# A nanobody against a DUF3168 domain-containing protein

The target, a DUF3168 domain-containing protein from Alphaproteobacteria: MSAGWELQKAVYDALSVPGVLAAPVYDDVPQGAAMPYVAIGDSTIALAGSKTDDGEDHSLTLHVWSQYAGRRETKELLGQIKAALHGRPLVLSGHALVRLRFDFASDFADVDEQTRHGVIRFAALTNPD

The starting nanobody, numbered sequentially along the chain: DVQLQESGGGSVQAGGSLTLSCTASGLIGSIDLMGWYRQAPGKERELIATITSGRITQYKDSVQGRFIITRDNTGDNTKSTVTLQMNRLKPEDTAVYYCNTDNFRTYSETWGQGTRVTVSS

Folding the sequences together gives this model.
Amino acid sequence: MSAGWELQKAVYDALSVPGVLAAPVYDDVPQGAAMPYVAIGDSTIALAGSKTDDGEDHSLTLHVWSQYAGRRETKELLGQIKAALHGRPLVLSGHALVRLRFDFASDFADVDEQTRHGVIRFAALTNPD
Amino acid sequence: DVQLQESGGGSVQAGGSLTLSCTASGLIGSIDLMGWYRQAPGKERELIATITSGRITQYKDSVQGRFIITRDNTGDNTKSTVTLQMNRLKPEDTAVYYCNTDNFRTYSETWGQGTRVTVSS
Repeated sequence: MSAGWELQKAVYDALSVPGVLAAPVYDDVPQGAAMPYVAIGDSTIALAGSKTDDGEDHSLTLHVWSQYAGRRETKELLGQIKAALHGRPLVLSGHALVRLRFDFASDFADVDEQTRHGVIRFAALTNPD
Repeated sequence: DVQLQESGGGSVQAGGSLTLSCTASGLIGSIDLMGWYRQAPGKERELIATITSGRITQYKDSVQGRFIITRDNTGDNTKSTVTLQMNRLKPEDTAVYYCNTDNFRTYSETWGQGTRVTVSS
């Protein structure tokens, strides 16, 4: 499987370990999923014409959705995602994860003012095994 | 699919200003996050600024106060133009600058082809 697919699977598995997140994580969000939850976005090759090696530089964004009054729930979930992923040596079948690095996180209220949305992004460098 | 067109790169002397522009088209429905990354030779890419469709901004500390990100959307959010005004440029700002968008409905990203900025002392 592609490095991008293996990366998404490894991230899903890491975040699905009981006790890691205070909310469910989905790679395919079911219609009507109850908040709070974390959604894993598709990974993409971040930069065209990238490296001198066979490696790939991936961008991966995760989303937090919350209806808690205030910022606490969203910020706690973003922090839990960061702690679970940044710098972690996740195992990708058939690929080496050279580096998994936190880029940024941001949270903001949705237009309905009852929903908060958090985004957190990571850079991942993979090589063929 | 989202399409990105970037413009505005070039060469400038230290202390100068440049304006980068990125037009995203094909957006459907509500809020996308747009932003600018840069990558200097031999360095990792770094995120420098983001802006939501609601115009909430964030900046990397190294550009805070010098760079200004703004965004103009169509009424149905099918096209957005993001502008990065870069002031008081320094040689360390030399990099290829990439526009990026994240679609909150499909959870997918799109990257621009990059535009080169060179700041000479």

All structures and binding effects here are predicted by computer, not measured in a laboratory.

## 1. T50S and Y107D

In the binder's CDR2, T50 rests against target F104. In CDR3, Y107 lies against target A39, G41 and H63 and hydrogen-bonds to W65 and the D42 backbone. Under these mutations, predicted affinity falls sharply. No reliable complex emerges, perhaps because aspartate cannot cover the surface the ring did.

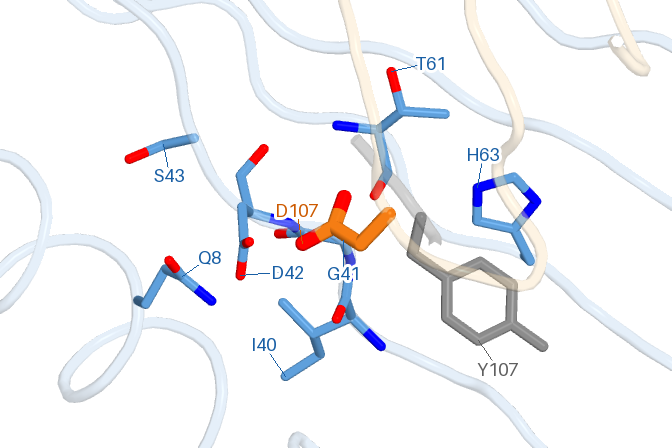
Y107D laid onto the earlier pose near target G41, D42 and H63, with the old side chain gray, the new one orange and target residues blue. Only one of the repeated predictions is pictured each time, with dashes for its possible hydrogen bonds; some don't hold up in repeat predictions, and the text doesn't count them.

## 2. G54R and Q58V

Both lie in CDR2, where G54 has no steady partner and Q58 hydrogen-bonds to target S106. As a result of the pair, predicted affinity increases, making this the best design so far. R54 forms a salt bridge with target E113, which may outweigh the lost hydrogen bond, since V58 only grazes S106.

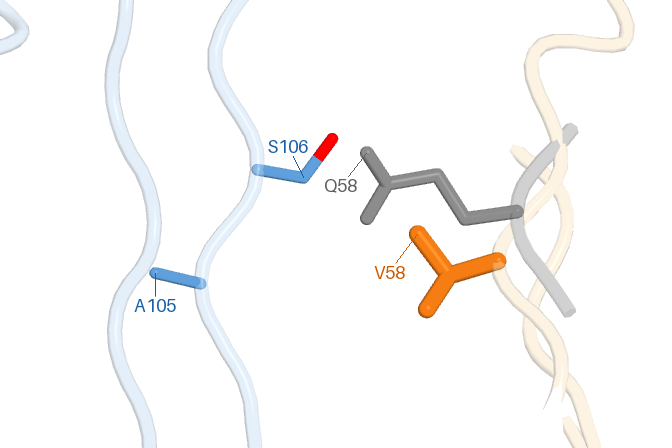
Q58V beside target A105 and S106.

## 3. R54H, D102M, F104I and Y107F

Binder R54 pairs with target E113, and CDR3's D102 with R121. Binder F104 nestles among target H63, F108, H117 and V119, while Y107 reaches W65. This mutant is predicted to bind much worse. Its placement is uncertain, and losing salt bridges along with the tyrosine hydroxyl is a plausible cause.

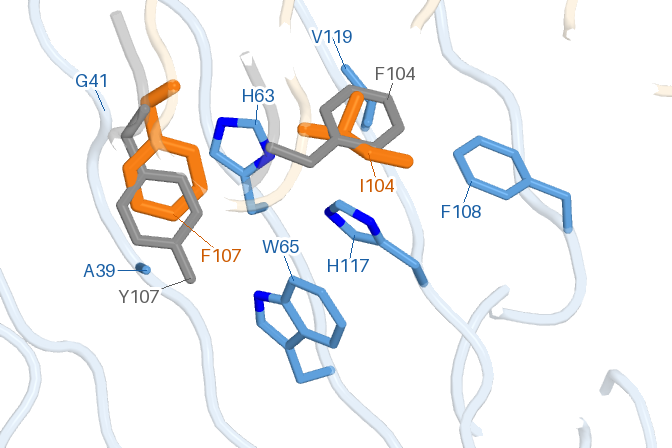
Y107F and F104I among target H63, W65, F108 and H117.

## 4. L33Q and N100L

CDR1's L33 brushes target F104, V119 and R121, and CDR3's N100 hydrogen-bonds to R121. With this pair, predicted binding suffers badly. No dependable pose results. Leucine cannot replace asparagine's hydrogen bond, and glutamine may suit the largely nonpolar patch poorly.

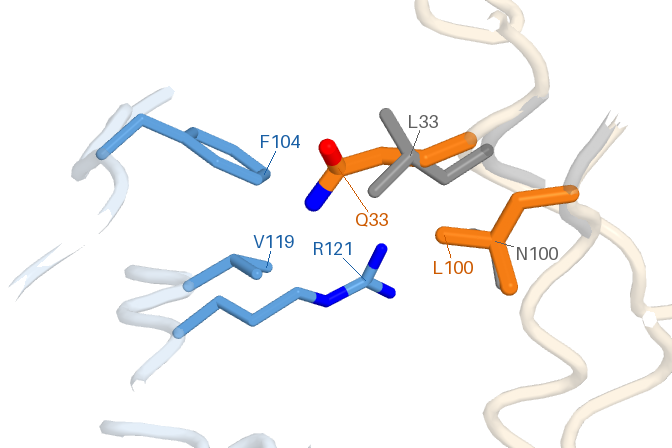
L33Q and N100L laid onto the earlier pose near target F104, V119 and R121.

## 5. R54L, D102E, F104L and Y107M

The binder's R54 and D102 make salt bridges, while its F104 and Y107 flank target H63. Relative to the best design so far, the combination is predicted to be highly detrimental. Without a trustworthy complex, the cause is unclear, though the Y107 ring and R54 charge are both gone.

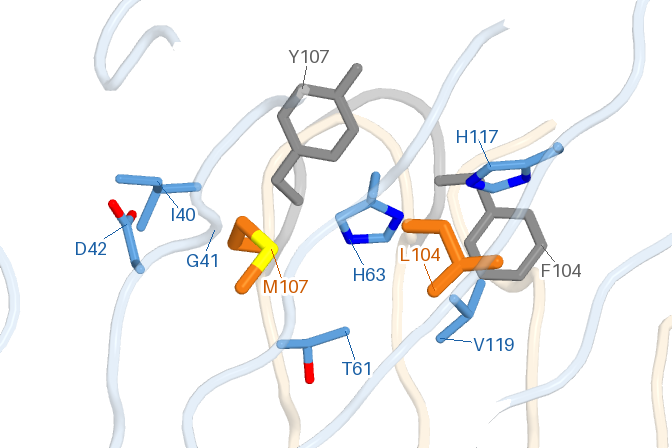
Y107M and F104L laid onto the earlier pose near target G41, H63 and H117.

## 6. V58Q, F104L, Y107S and E109D

Binder V58 skims target S106, binder F104 and Y107 surround target H63, and CDR3's E109 hydrogen-bonds to target S59 and T61 while pairing with R121. This mutant shows a large predicted loss of affinity and cannot be placed with confidence. The shorter side chains at 107 and 109 may fall short of their partners.

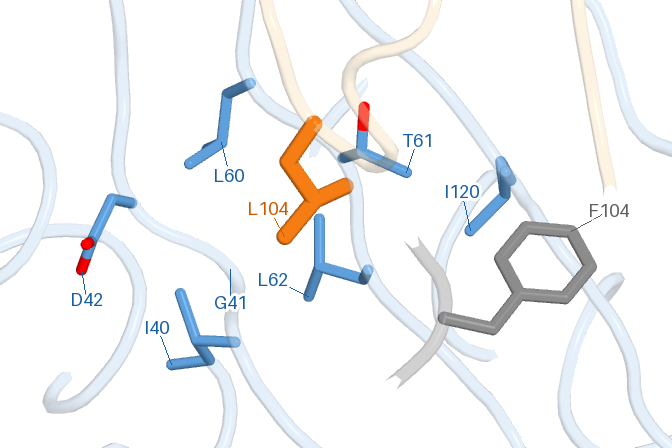
F104L laid onto the earlier pose, with target G41, D42 and T61.

## 7. T50E, T52V, D102M and E109N

CDR2's T50 and T52 touch target F104 and F108, respectively, while binder D102 and E109 share target R121. Under these mutations, computed affinity drops steeply. The pose is unresolved; plausibly R121 misses its acidic partners, and glutamate sits poorly against target F104.

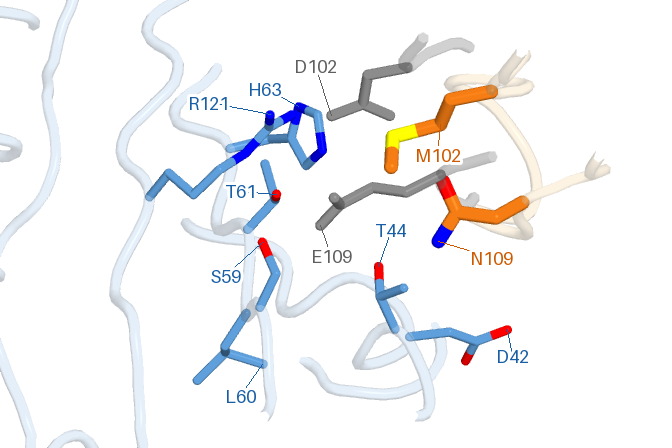
E109N and D102M near target S59, T61, H63 and R121.

## 8. V58S, N100R, F104L and E109D

Binder V58 lightly touches target S106, binder F104 meets target F108 and its neighbors, and N100 and E109 engage target R121. As a result of these mutations, predicted affinity decreases greatly. No convincing complex forms, possibly because the new arginine repels R121.

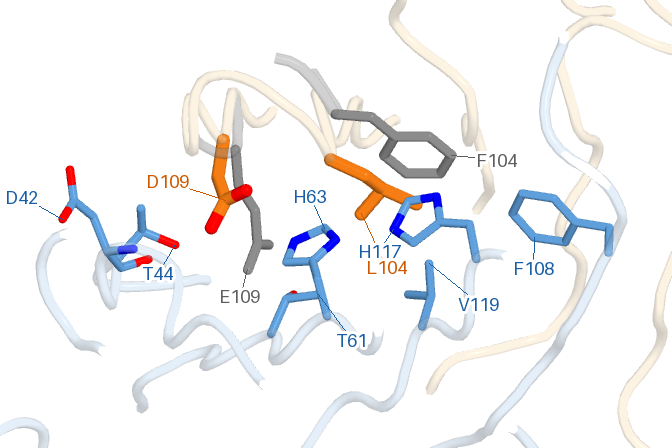
F104L and E109D laid onto the earlier pose near target T61, H63 and F108.

## 9. R54A and E109Y

Binder R54 and E109 form salt bridges with target E113 and R121, respectively. The double mutant is expected to bind far worse, and its position is undetermined. The start managed without R54, which makes losing E109 the likelier cause.

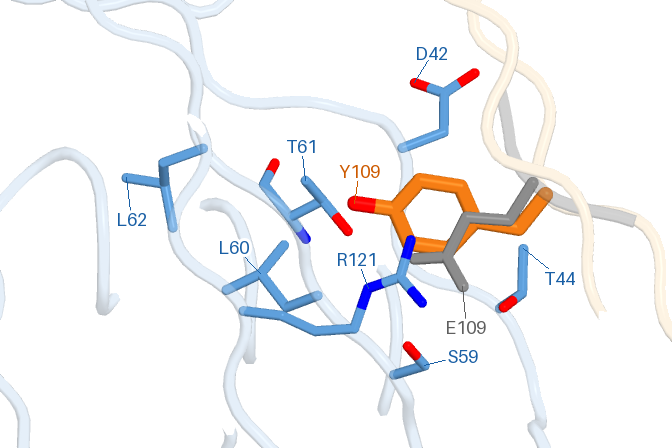
E109Y laid onto the earlier pose near target S59, T61 and R121.

## 10. D102E and S108I

In CDR3, D102 pairs with target R121, and S108 has no lasting contact. Here predicted binding improves, and both mutations are kept. E102 retains the salt bridge, touches target T61 and hydrogen-bonds to H63, while I108 finds no steady partner. Glutamate's extra reach probably helps, although it did not rescue mutant 5.

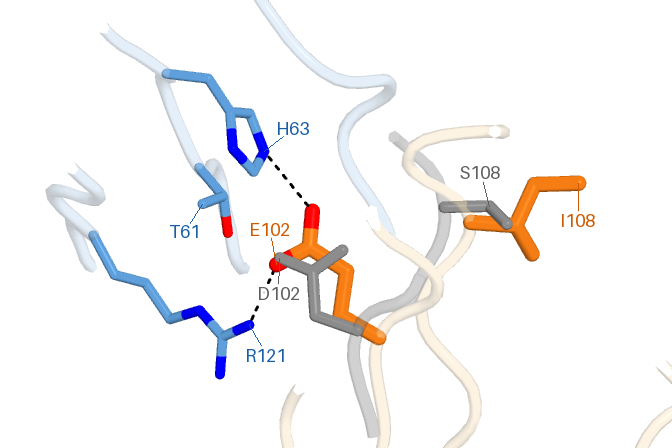
D102E and S108I with target T61, H63 and R121.

## 11. G29S and F104L

CDR1's G29 has no steady contact, while binder F104 sits against target H63, F108, H117 and V119. Relative to the best design so far, this pair is predicted to be strongly detrimental. No reliable pose is found. Leucine may fill the site less fully, but the contacts do not settle the cause.

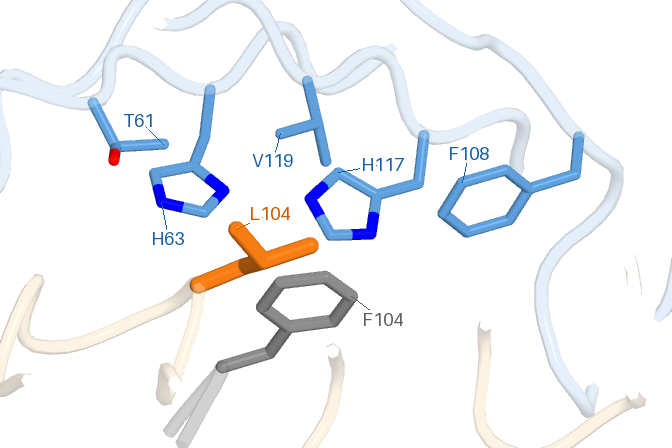
F104L laid onto the earlier pose near target H63, F108, H117 and V119.

## 12. T52I and F104L

Binder T52 and F104 both touch target F108, with F104 also reaching H63, H117 and V119. Compared with the best design so far, this mutant shows a predicted gain in affinity and takes its place. I52 leans on target F108, L104 keeps F108 and H117, and binder I31 now meets target V111. Leucine at 104 is therefore workable in some settings, perhaps here because the more hydrophobic isoleucine compensates at F108.

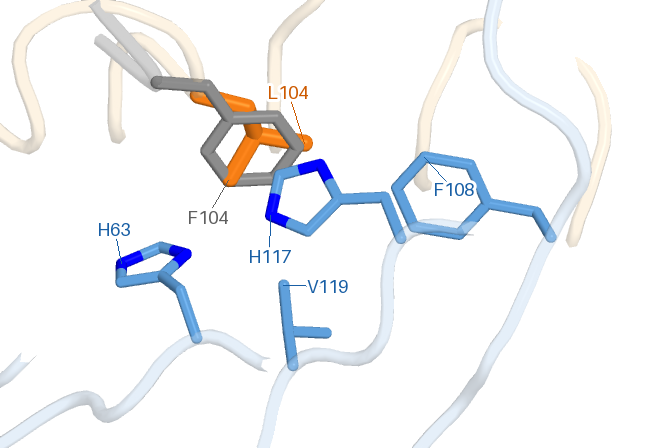
F104L among target H63, F108, H117 and V119.

## 13. E102L and E109T

Both binder glutamates pair with target R121; E102 also hydrogen-bonds to T61 and H63, and E109 to S59. Under these mutations, modelled affinity falls markedly. The binder adopts a different pose, with L102 against target V17 and T109 lacking a steady partner. The acids probably anchor the original orientation.

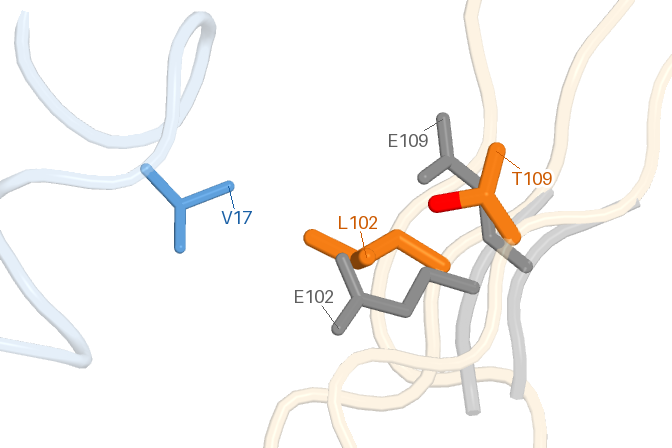
E102L and E109T, with the old binder laid onto the new pose near target V17.

## 14. L33F and R105Y

Binder L33 rests against target F104, and CDR3's R105 pairs with target D110. As a result of these mutations, predicted affinity decreases substantially. F33 reaches target V119 and R121 as well as F104, but Y105 makes no steady contact. The lost salt bridge, or crowding by the new ring at 33, may be responsible.

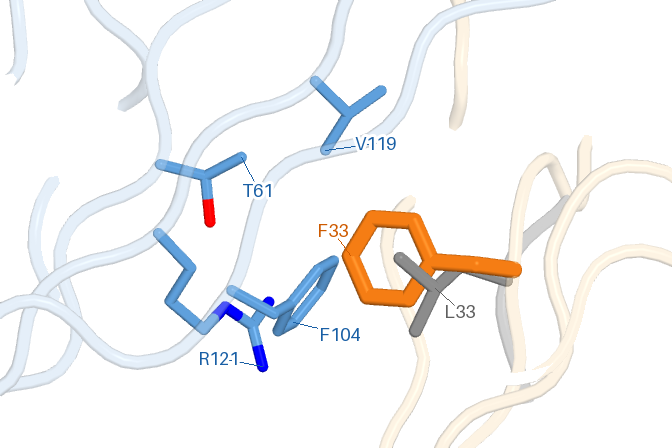
L33F near target F104, V119 and R121.

## 15. G29S, I31M, S53G and T57I

CDR1's I31 touches target V111 and CDR2's S53 grazes target F108, while binder G29 and T57 have no steady partners. This mutant is predicted to bind better and becomes the best design so far. Of the new residues only M31 makes steady contact, against target F108, and framework Q39 and R45 now meet target L47. Fuller coverage of F108 may help, though no mutation is tested alone. G29S, also present in mutant 11, appears tolerable here.

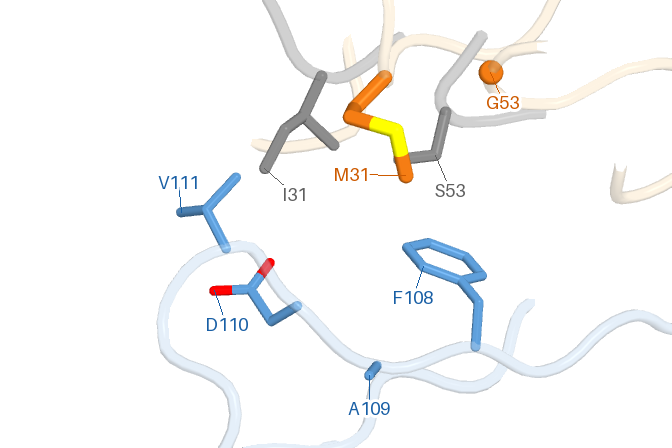
I31M and S53G near target F108 and V111.

## 16. I56V, N100K, L104R and E109Y

CDR2's I56 and CDR3's L104 contact target F108, while binder N100 and E109 hold target R121. With this set, predicted binding suffers severely. The complex is poorly defined, perhaps because positive charges arrive near R121 just as an acid leaves.

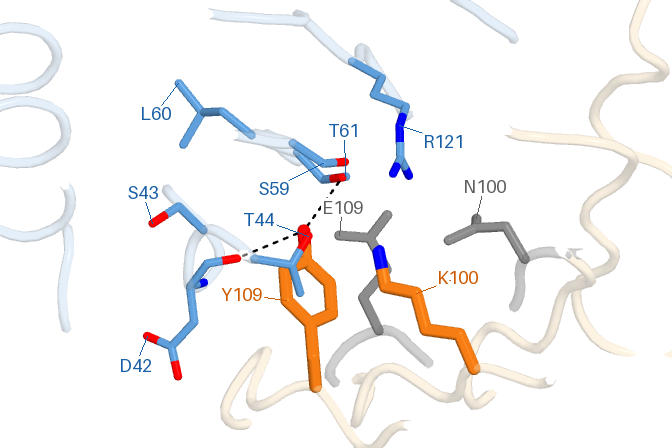
E109Y and N100K near target S59, T61 and R121.

## 17. I56M and N100V

Binder I56 lies against target F108, and N100 hydrogen-bonds to target R121. Relative to the best design so far, the pair is predicted to be very detrimental. No credible pose emerges. Valine's inability to make that hydrogen bond may matter, though I56M could contribute.

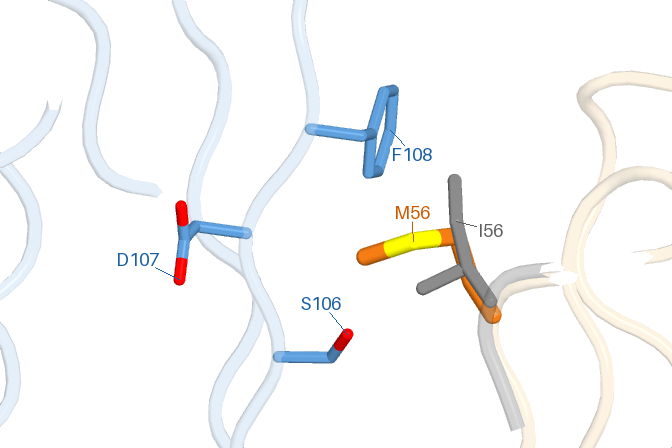
I56M beside target S106, D107 and F108.

## What this target wants

Mutant 15 is the best overall, predicted to bind far better than the start through a confidently modelled interface. It carries G29S, I31M, T52I, S53G, G54R, T57I, Q58V, D102E, F104L and S108I.

Its sequence: DVQLQESGGGSVQAGGSLTLSCTASGLISSMDLMGWYRQAPGKERELIATIIGRRIIVYKDSVQGRFIITRDNTGDNTKSTVTLQMNRLKPEDTAVYYCNTENLRTYIETWGQGTRVTVSS

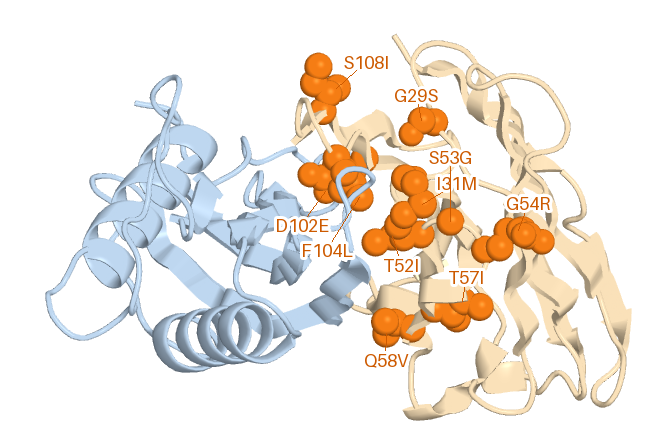
The final complex, with the target pale blue, the binder pale orange and side chains that differ from the start as orange spheres.

The predictions favor surrounding target R121 with acids and hydrogen-bonding groups: binder E102, E109, N100 and framework Y37. The glutamates also reach the strand bearing target S59, T61 and H63.

They favor largely nonpolar cover for the target's phenylalanines, with binder M31, I52, I56 and L104 on F108, and L33, L47, T50 and V58 on F104. Binder Y107 supplies a ring against target A39, G41 and H63 and a hydrogen bond to W65.

Complementary charges complete the modelled interface. Binder R105 pairs with target D110, and in the unmutated framework E44 pairs with target R99 and R101, and R45 with D57 and D103. Binder R54 makes no steady contact in the final model.

The predictions argue against replacing binder N100, Y107 or E109, removing the acid at 102, or placing positive charge near target R121. Each such change came with other mutations, so these warnings rest on recurring patterns rather than isolated tests.